# Antibody Fv variants against an alphaproteobacterial GTP-binding protein

The target was a GTP-binding protein from Alphaproteobacteria, possibly a single domain of it: MTHIAQHLHDAFPEHSALIATLKIDDAHFQGLAEDFDALDQAIVHAEAGDDPATYERIEAMKKERLALLDTVAAYLAGKV

Starting Fv, numbered sequentially along each chain: VH: EVTLKESGPALVKPTQTLTLTCTFSGFFNDFQITSVGWIRQPPGKALEWLANIQFDDEKSYNPSLKNRLTISKDTSKNQVVLTMTNMDPVDTATYYCARTVVGYFRVWGQGTMVTVSS VL: DIQMTQSPSSLSASVGDRVTITCLASEDINNFLAWYQQKPGKAPKLLIYAASTLRSGVPSRFSGSGSGTDYTLTISSLQPEDFATYYCQQAYTVPITFGGGTKVEIK

Folding the sequences together gives this model.
Amino acid sequence: MTHIAQHLHDAFPEHSALIATLKIDDAHFQGLAEDFDALDQAIVHAEAGDDPATYERIEAMKKERLALLDTVAAYLAGKV
Amino acid sequence: EVTLKESGPALVKPTQTLTLTCTFSGFFNDFQITSVGWIRQPPGKALEWLANIQFDDEKSYNPSLKNRLTISKDTSKNQVVLTMTNMDPVDTATYYCARTVVGYFRVWGQGTMVTVSS
Amino acid sequence: DIQMTQSPSSLSASVGDRVTITCLASEDINNFLAWYQQKPGKAPKLLIYAASTLRSGVPSRFSGSGSGTDYTLTISSLQPEDFATYYCQQAYTVPITFGGGTKVEIK
Repeated sequence: MTHIAQHLHDAFPEHSALIATLKIDDAHFQGLAEDFDALDQAIVHAEAGDDPATYERIEAMKKERLALLDTVAAYLAGKV
Repeated sequence: EVTLKESGPALVKPTQTLTLTCTFSGFFNDFQITSVGWIRQPPGKALEWLANIQFDDEKSYNPSLKNRLTISKDTSKNQVVLTMTNMDPVDTATYYCARTVVGYFRVWGQGTMVTVSS
Repeated sequence: DIQMTQSPSSLSASVGDRVTITCLASEDINNFLAWYQQKPGKAPKLLIYAASTLRSGVPSRFSGSGSGTDYTLTISSLQPEDFATYYCQQAYTVPITFGGGTKVEIK
């Protein structure tokens, strides 16, 4: 199971089947999912380091992750 | 899917200002979350980062060039614009725009060759 | 500024060879490292990010490793389509910096 599949399903549990389908069939959604994975992995790695010098960067990445999730939410709503 | 395309003049004269435009194609909401960078590559040489603009309009510039560079977004046209002043023959390069996440350049345009010559 | 030193600058290898390219950062970059492949006349293509994470669609013969200041791209069994120039890039701090490149030629 990929890291991407777990976190997007966690964020949108009621769209789990739709997400699985779009990851196979929809090139645009595939791009959104890859962007989410890259961003989420970067946050996880930076938090594991627990370096105060990176805290501002971590917060900026979290804001970007929220913006990306809002975009995914809008995309999924358009597909229902 | 999202694609990027650079546009601008192929030839500029020394001292002139270069204006390059990166145009997005794709789902409308993608541009609002898009962070974009500009990278150049002189013929036969390595890649050099120029500037980034984040989705929330935060900007960063290569400090060796910062007095010459301005980056901005035009959300009404799905475009990112780079302006570089006082061009010199050493600035001859292929200029790329690329979608960036966390400073990694995930999707690149095809590039546009800019020659700076009298 | 963090300088990225790639070695070798070029190499020749046969199809099937294991190829190793190294990238040395002047400071600890905490695994904020990417590898790109560039073929002549084309834009670079991201292969690996976060030092070791393979981008979707990249063949599994590519792998990234390393930590701190020392990073490695490995092609486990070189294929004819792997003829290209490879660049490392740190994403830890501004200014973003690239290595000088490694040209891989097939014998």

All structures and binding effects described here were predicted by computation, not measured experimentally.

## 1. VH Phe27 to Arg

Changing VH Phe27 to Arg in CDR-H1 was predicted to leave binding about the same. The phenylalanine had rested against target His28 and Tyr75, whereas the arginine lost both and lay near the like charge of target Lys79. Neighbouring VH Phe28 took over the Tyr75 contact, which may have compensated. The starting design remained the running best.

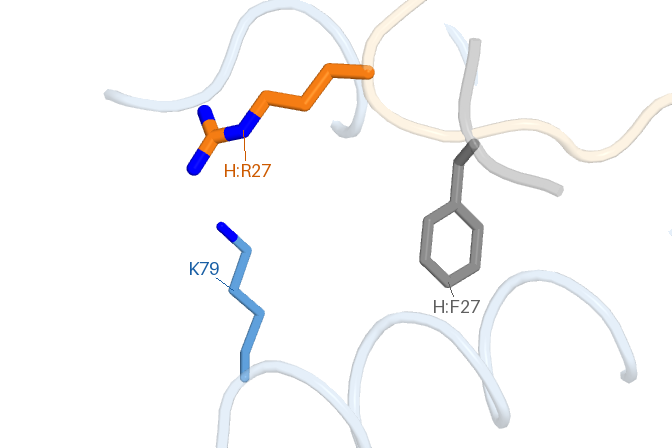
VH Phe27 to Arg near target Lys79, with the old binder overlaid on the new pose, the old side chain gray, the new one orange and the target blue. Dashes in these pictures mark polar contacts in a single prediction; a bond that most other predictions lack is treated as absent in the text.

## 2. VL Ser56 to Arg

VL Ser56 to Arg, in CDR-L2, was predicted to strengthen binding. The serine had touched and hydrogen-bonded to target Glu34. Arginine held Glu34 through a backbone hydrogen bond and also reached target Gln30, packing and hydrogen-bonding there. That longer reach along the helix probably explained the gain, and this variant became the running best.

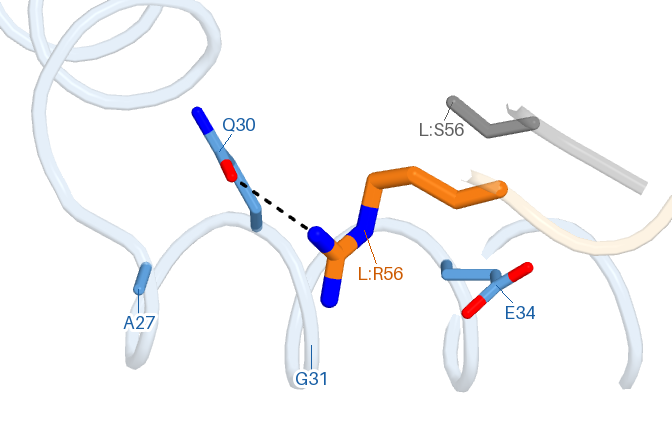
VL Ser56 to Arg, with target Ala27, Gln30, Gly31 and Glu34.

## 3. VH Phe27 to Trp

The variant carrying VH Phe27 to Trp was predicted to bind better. Tryptophan preserved the contacts with target His28 and Tyr75 and extended to Thr71 and Ala74, while VH Asp30 also settled against His28. The larger indole ring seemed to cover this patch more fully. VH Trp27 joined VL Arg56 in the running best.

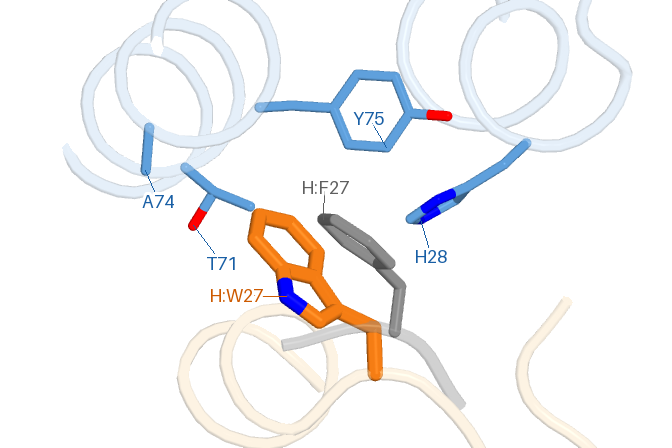
VH Phe27 to Trp among target His28, Thr71, Ala74 and Tyr75.

## 4. VH Phe31 to Tyr and VL Arg56 to Ser

Together, VH Phe31 to Tyr in CDR-H1 and VL Arg56 to Ser were predicted to weaken binding. Neither ring at VH position 31 made a lasting contact with the target. The serine retained a backbone hydrogen bond to target Glu34 but lost Gln30, along with the Glu34 salt bridge that arginine formed in the running best. Those losses were the likelier cause, though the substitutions were not separated. Neither was kept.

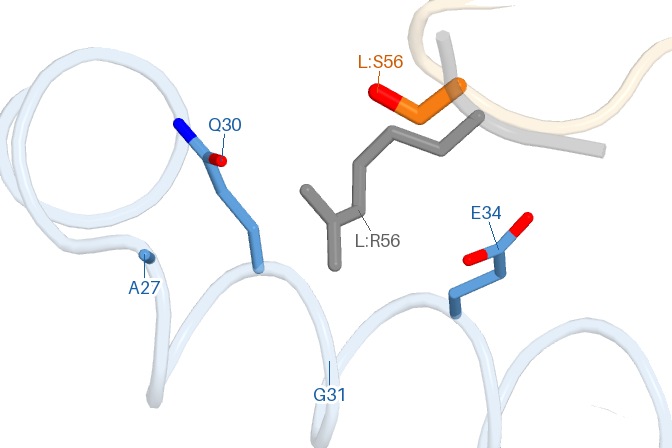
VL Arg56 to Ser beside target Gln30 and Glu34.

## 5. VH Phe55 to Met

In CDR-H2, VH Phe55 to Met was predicted to destabilize the complex. The ring had lain across target Lys63, Glu64 and Ala67, and methionine retained only Ala67. A flat aromatic face probably covered the aliphatic stems of the charged residues better than a thin, flexible chain could. Phenylalanine stayed.

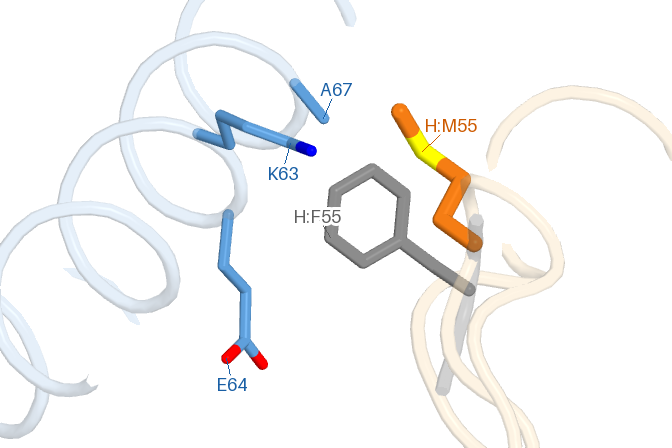
VH Phe55 to Met, with target Lys63, Glu64 and Ala67.

## 6. VH Asp30 to Pro and VL Arg56 to Ser

A variant combining VH Asp30 to Pro in CDR-H1 with VL Arg56 to Ser was predicted to bind worse. The aspartate had hydrogen-bonded to target His28, whereas proline only grazed Thr71 and Ala74, and VH Trp27 slipped off Ala74. The serine still touched target Glu34, but the salt bridge and the Gln30 contacts were gone. Either substitution could have contributed, and both were dropped.

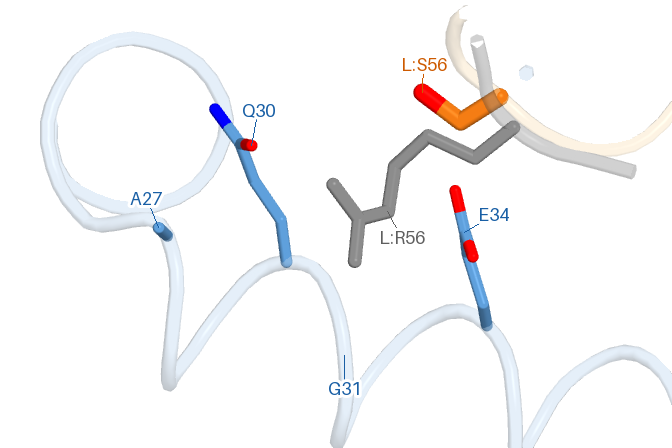
VL Arg56 to Ser, with target Ala27, Gln30, Gly31 and Glu34.

## 7. VH Gln32 to Glu and VL Arg56 to Ser

Pairing VH Gln32 to Glu in CDR-H1 with VL Arg56 to Ser was predicted to weaken binding. VH position 32 had no persistent target partner before or after, while the serine again gave up target Gln30 and the Glu34 salt bridge. This agreed with variant 2, although a cost from the added negative charge could not be excluded. The running best stood.

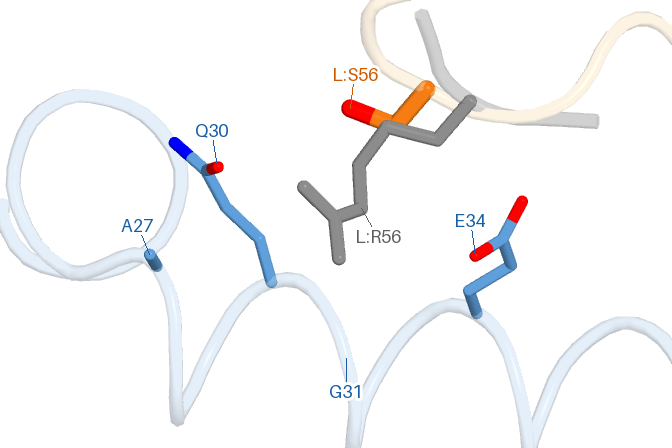
VL Arg56 to Ser near target Gln30, Gly31 and Glu34.

## 8. VH Val36 to Ala

Trimming VH Val36 to Ala, at the end of CDR-H1, was predicted to destabilize the complex. Neither residue engaged the target steadily, yet VH Ile33 lost its packing against target Leu68, as did VH Val101 against Leu39 and VH Asp30 against His28. The valine may have supported the binding loops from beneath, and it was retained.

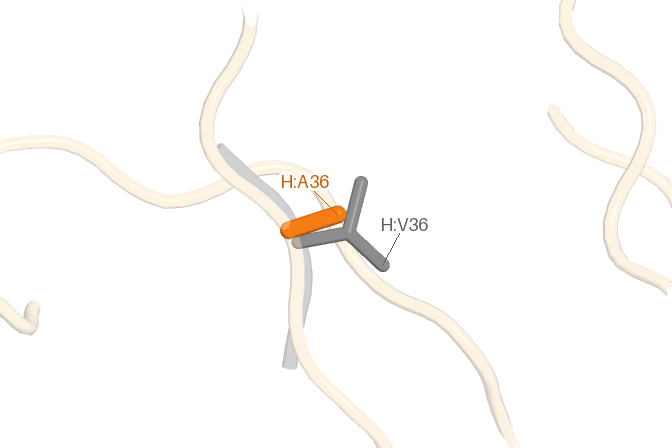
VH Val36 to Ala, with no target residue near enough to be shown.

## 9. VH Arg99 to Asn

Little change in binding was predicted for VH Arg99 to Asn in CDR-H3. The salt bridge to target Asp35 disappeared, and asparagine found no regular partner. VH Arg106 still paired with Asp35 and now packed against it, perhaps making the lost bridge dispensable. The substitution was not carried forward.

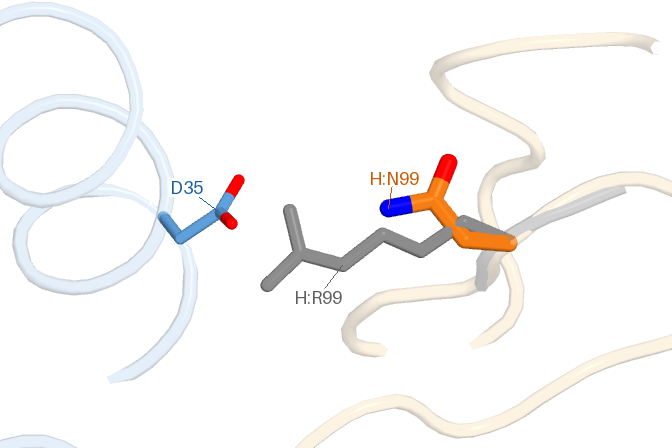
VH Arg99 to Asn beside target Asp35.

## 10. VH Val102 to Ala

With VH Val102 to Ala in CDR-H3, the Fv was predicted to bind about as well as the running best. Alanine kept the packing against target Leu39 and the backbone hydrogen bond to Arg57 but fell short of Ala42 and Met61. VL Phe32 picked up target Ala42 and Ala46, possibly offsetting the loss. Valine stayed.

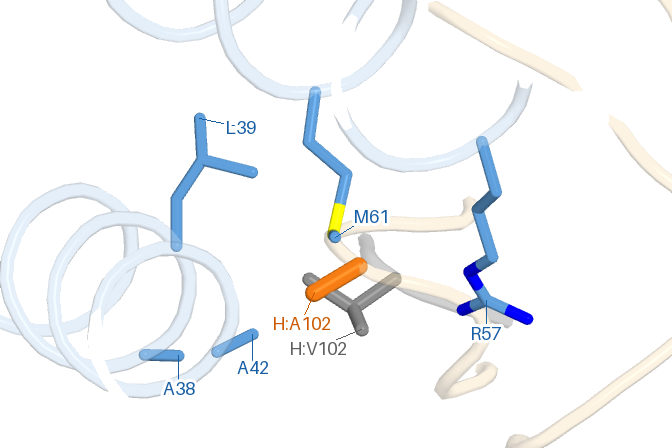
VH Val102 to Ala among target Ala38, Leu39, Ala42, Arg57 and Met61.

## 11. VH Thr100 to Ile

VH Thr100 to Ile, also in CDR-H3, was predicted neither to strengthen nor to weaken binding appreciably. Both side chains merely brushed target Glu64, so the extra hydrophobic surface apparently had little to bury itself against. The running best was unchanged.

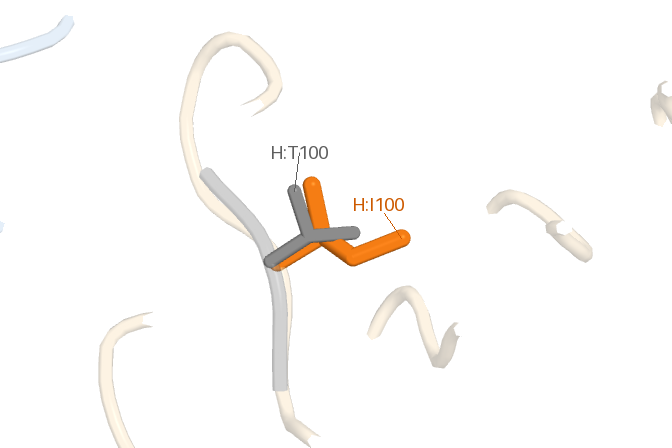
VH Thr100 to Ile, with no target residue close enough to be drawn.

## 12. VH Val102 to Tyr

The VH Val102 to Tyr variant was predicted to bind far worse. Tyrosine touched target Arg57 and Met61 and hydrogen-bonded to Arg57, but lost valine's backbone hydrogen bond and its packing against Leu39 and Ala42. Nearby CDR-L1 contacts also shifted. Since alanine had been tolerated, the ring was probably too bulky for this space between the target helices, and it was not kept.

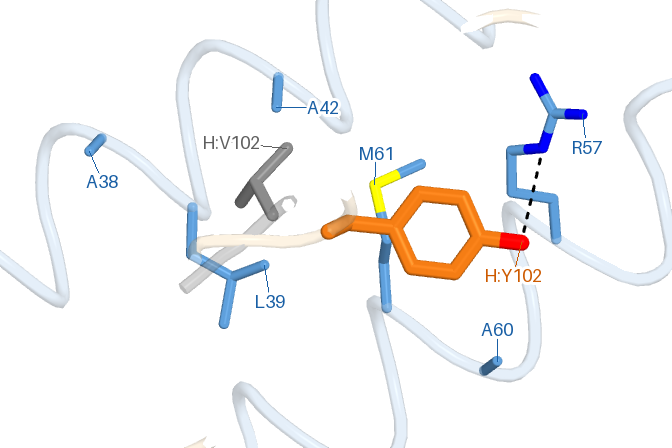
VH Val102 to Tyr, with target Leu39, Ala42, Arg57 and Met61.

## 13. VH Trp27 to Gln

Changing VH Trp27 to Gln was predicted to weaken binding. Glutamine maintained none of the packing against target His28, Thr71, Ala74 and Tyr75, and VH Asp30 lost its hydrogen bond to His28. VH Phe28 moved onto Tyr75 as in variant 1, but what may have made up for a phenylalanine apparently could not replace the broader indole. Tryptophan remained.

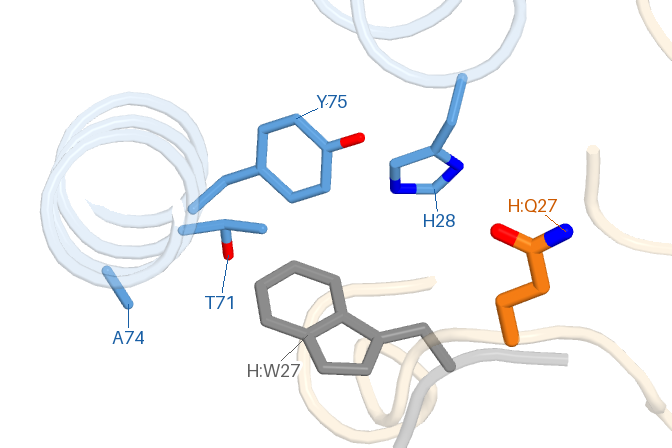
VH Trp27 to Gln, with target His28, Thr71, Ala74 and Tyr75.

## 14. VL Asn30 to Tyr

In CDR-L1, VL Asn30 to Tyr was predicted to destabilize the complex. Asparagine had packed against and hydrogen-bonded to target His45, while tyrosine lay against target Asp51 and Pro52 instead. VH Val102 also lost its backbone hydrogen bond to target Arg57. The new packing seemingly did not repay these polar losses, and asparagine was retained.

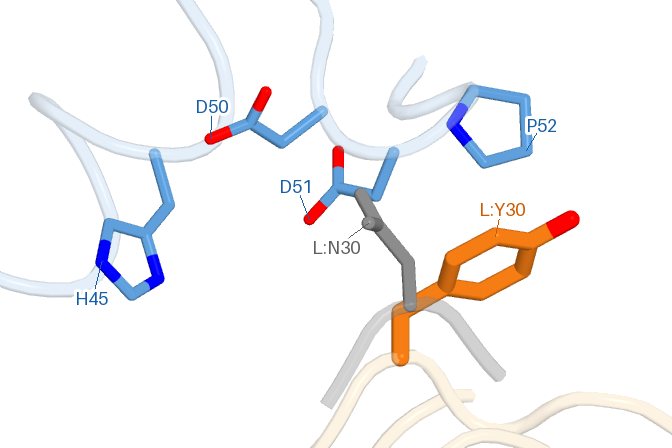
VL Asn30 to Tyr near target His45, Asp50, Asp51 and Pro52.

## 15. VH Arg106 to Tyr

With VH Arg106 to Tyr in CDR-H3, the Fv was predicted to bind worse. Arginine had formed salt bridges with target Glu34 and Asp35, whereas tyrosine only leaned against Glu34. Removing a positive charge from this acidic patch was the likely cost, and the running best stood.

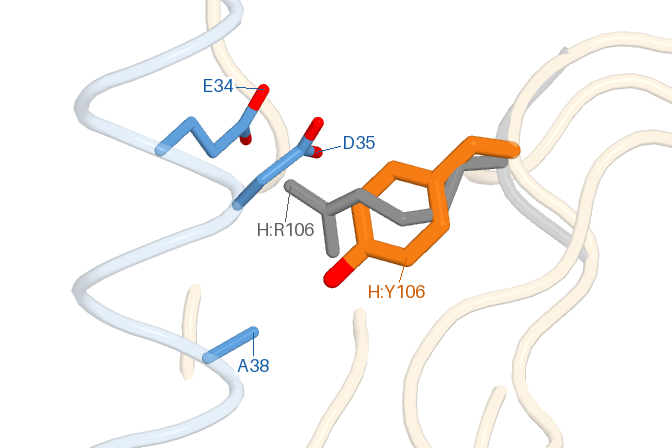
VH Arg106 to Tyr, with target Glu34, Asp35 and Ala38.

## 16. VH Arg106 to Lys and VL Arg56 to Tyr

Made together, VH Arg106 to Lys and VL Arg56 to Tyr were predicted to stabilize the complex. Lysine preserved the salt bridges to target Glu34 and Asp35 and added a hydrogen bond to the backbone of target Gly31. Tyrosine gave up the VL arginine's salt bridge and its hydrogen bond to target Gln30, but lay along Gln30 and Glu34 and kept the backbone hydrogen bond. VL Tyr49 also gained contacts with target Asp37. Neither substitution could be credited alone, and both entered the running best.

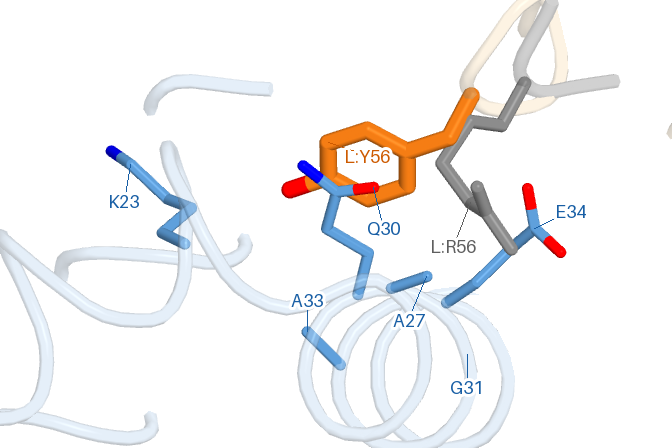
VL Arg56 to Tyr, with target Lys23, Gln30, Ala33 and Glu34.

## The final design and what the target wants

Variant 16 was the best overall and was predicted to bind far better than the start, from which it differed by VH Phe27 to Trp, VH Arg106 to Lys and VL Ser56 to Tyr.

Final Fv: VH: EVTLKESGPALVKPTQTLTLTCTFSGWFNDFQITSVGWIRQPPGKALEWLANIQFDDEKSYNPSLKNRLTISKDTSKNQVVLTMTNMDPVDTATYYCARTVVGYFKVWGQGTMVTVSS VL: DIQMTQSPSSLSASVGDRVTITCLASEDINNFLAWYQQKPGKAPKLLIYAASTLRYGVPSRFSGSGSGTDYTLTISSLQPEDFATYYCQQAYTVPITFGGGTKVEIK

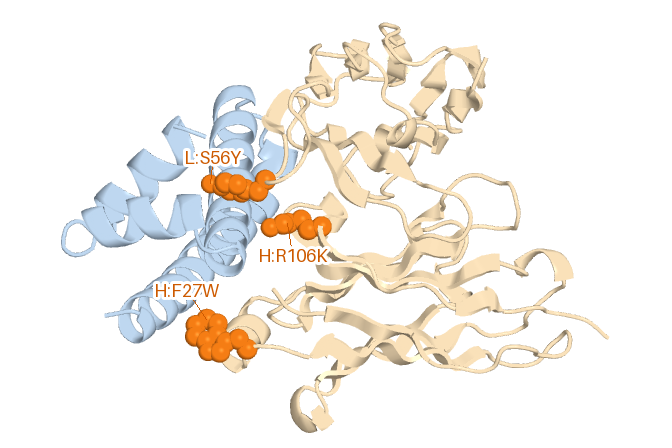
The final complex, with the target pale blue, the binder pale orange and the side chains that differ from the start as orange spheres.

The predictions favored broad aromatic side chains on the target helices: tryptophan at VH 27 over His28, Thr71, Ala74 and Tyr75, and phenylalanine at VH 55 over Lys63, Glu64 and Ala67. At target Glu34 and Asp35 they favored a positive charge at VH 106, while the one at VH 99 appeared dispensable. VL 56 did best with a side chain long enough to reach target Gln30, either arginine or, alongside VH Lys106, tyrosine.

They also favored a small hydrophobic residue at VH 102 against target Leu39, and a hydrogen-bonding asparagine at VL 30 against target His45. The changes they argued against were tyrosine at VL 30, loss of charge at VH 106, shrinking VH Val36 behind the interface and, above all, a bulky ring at VH 102.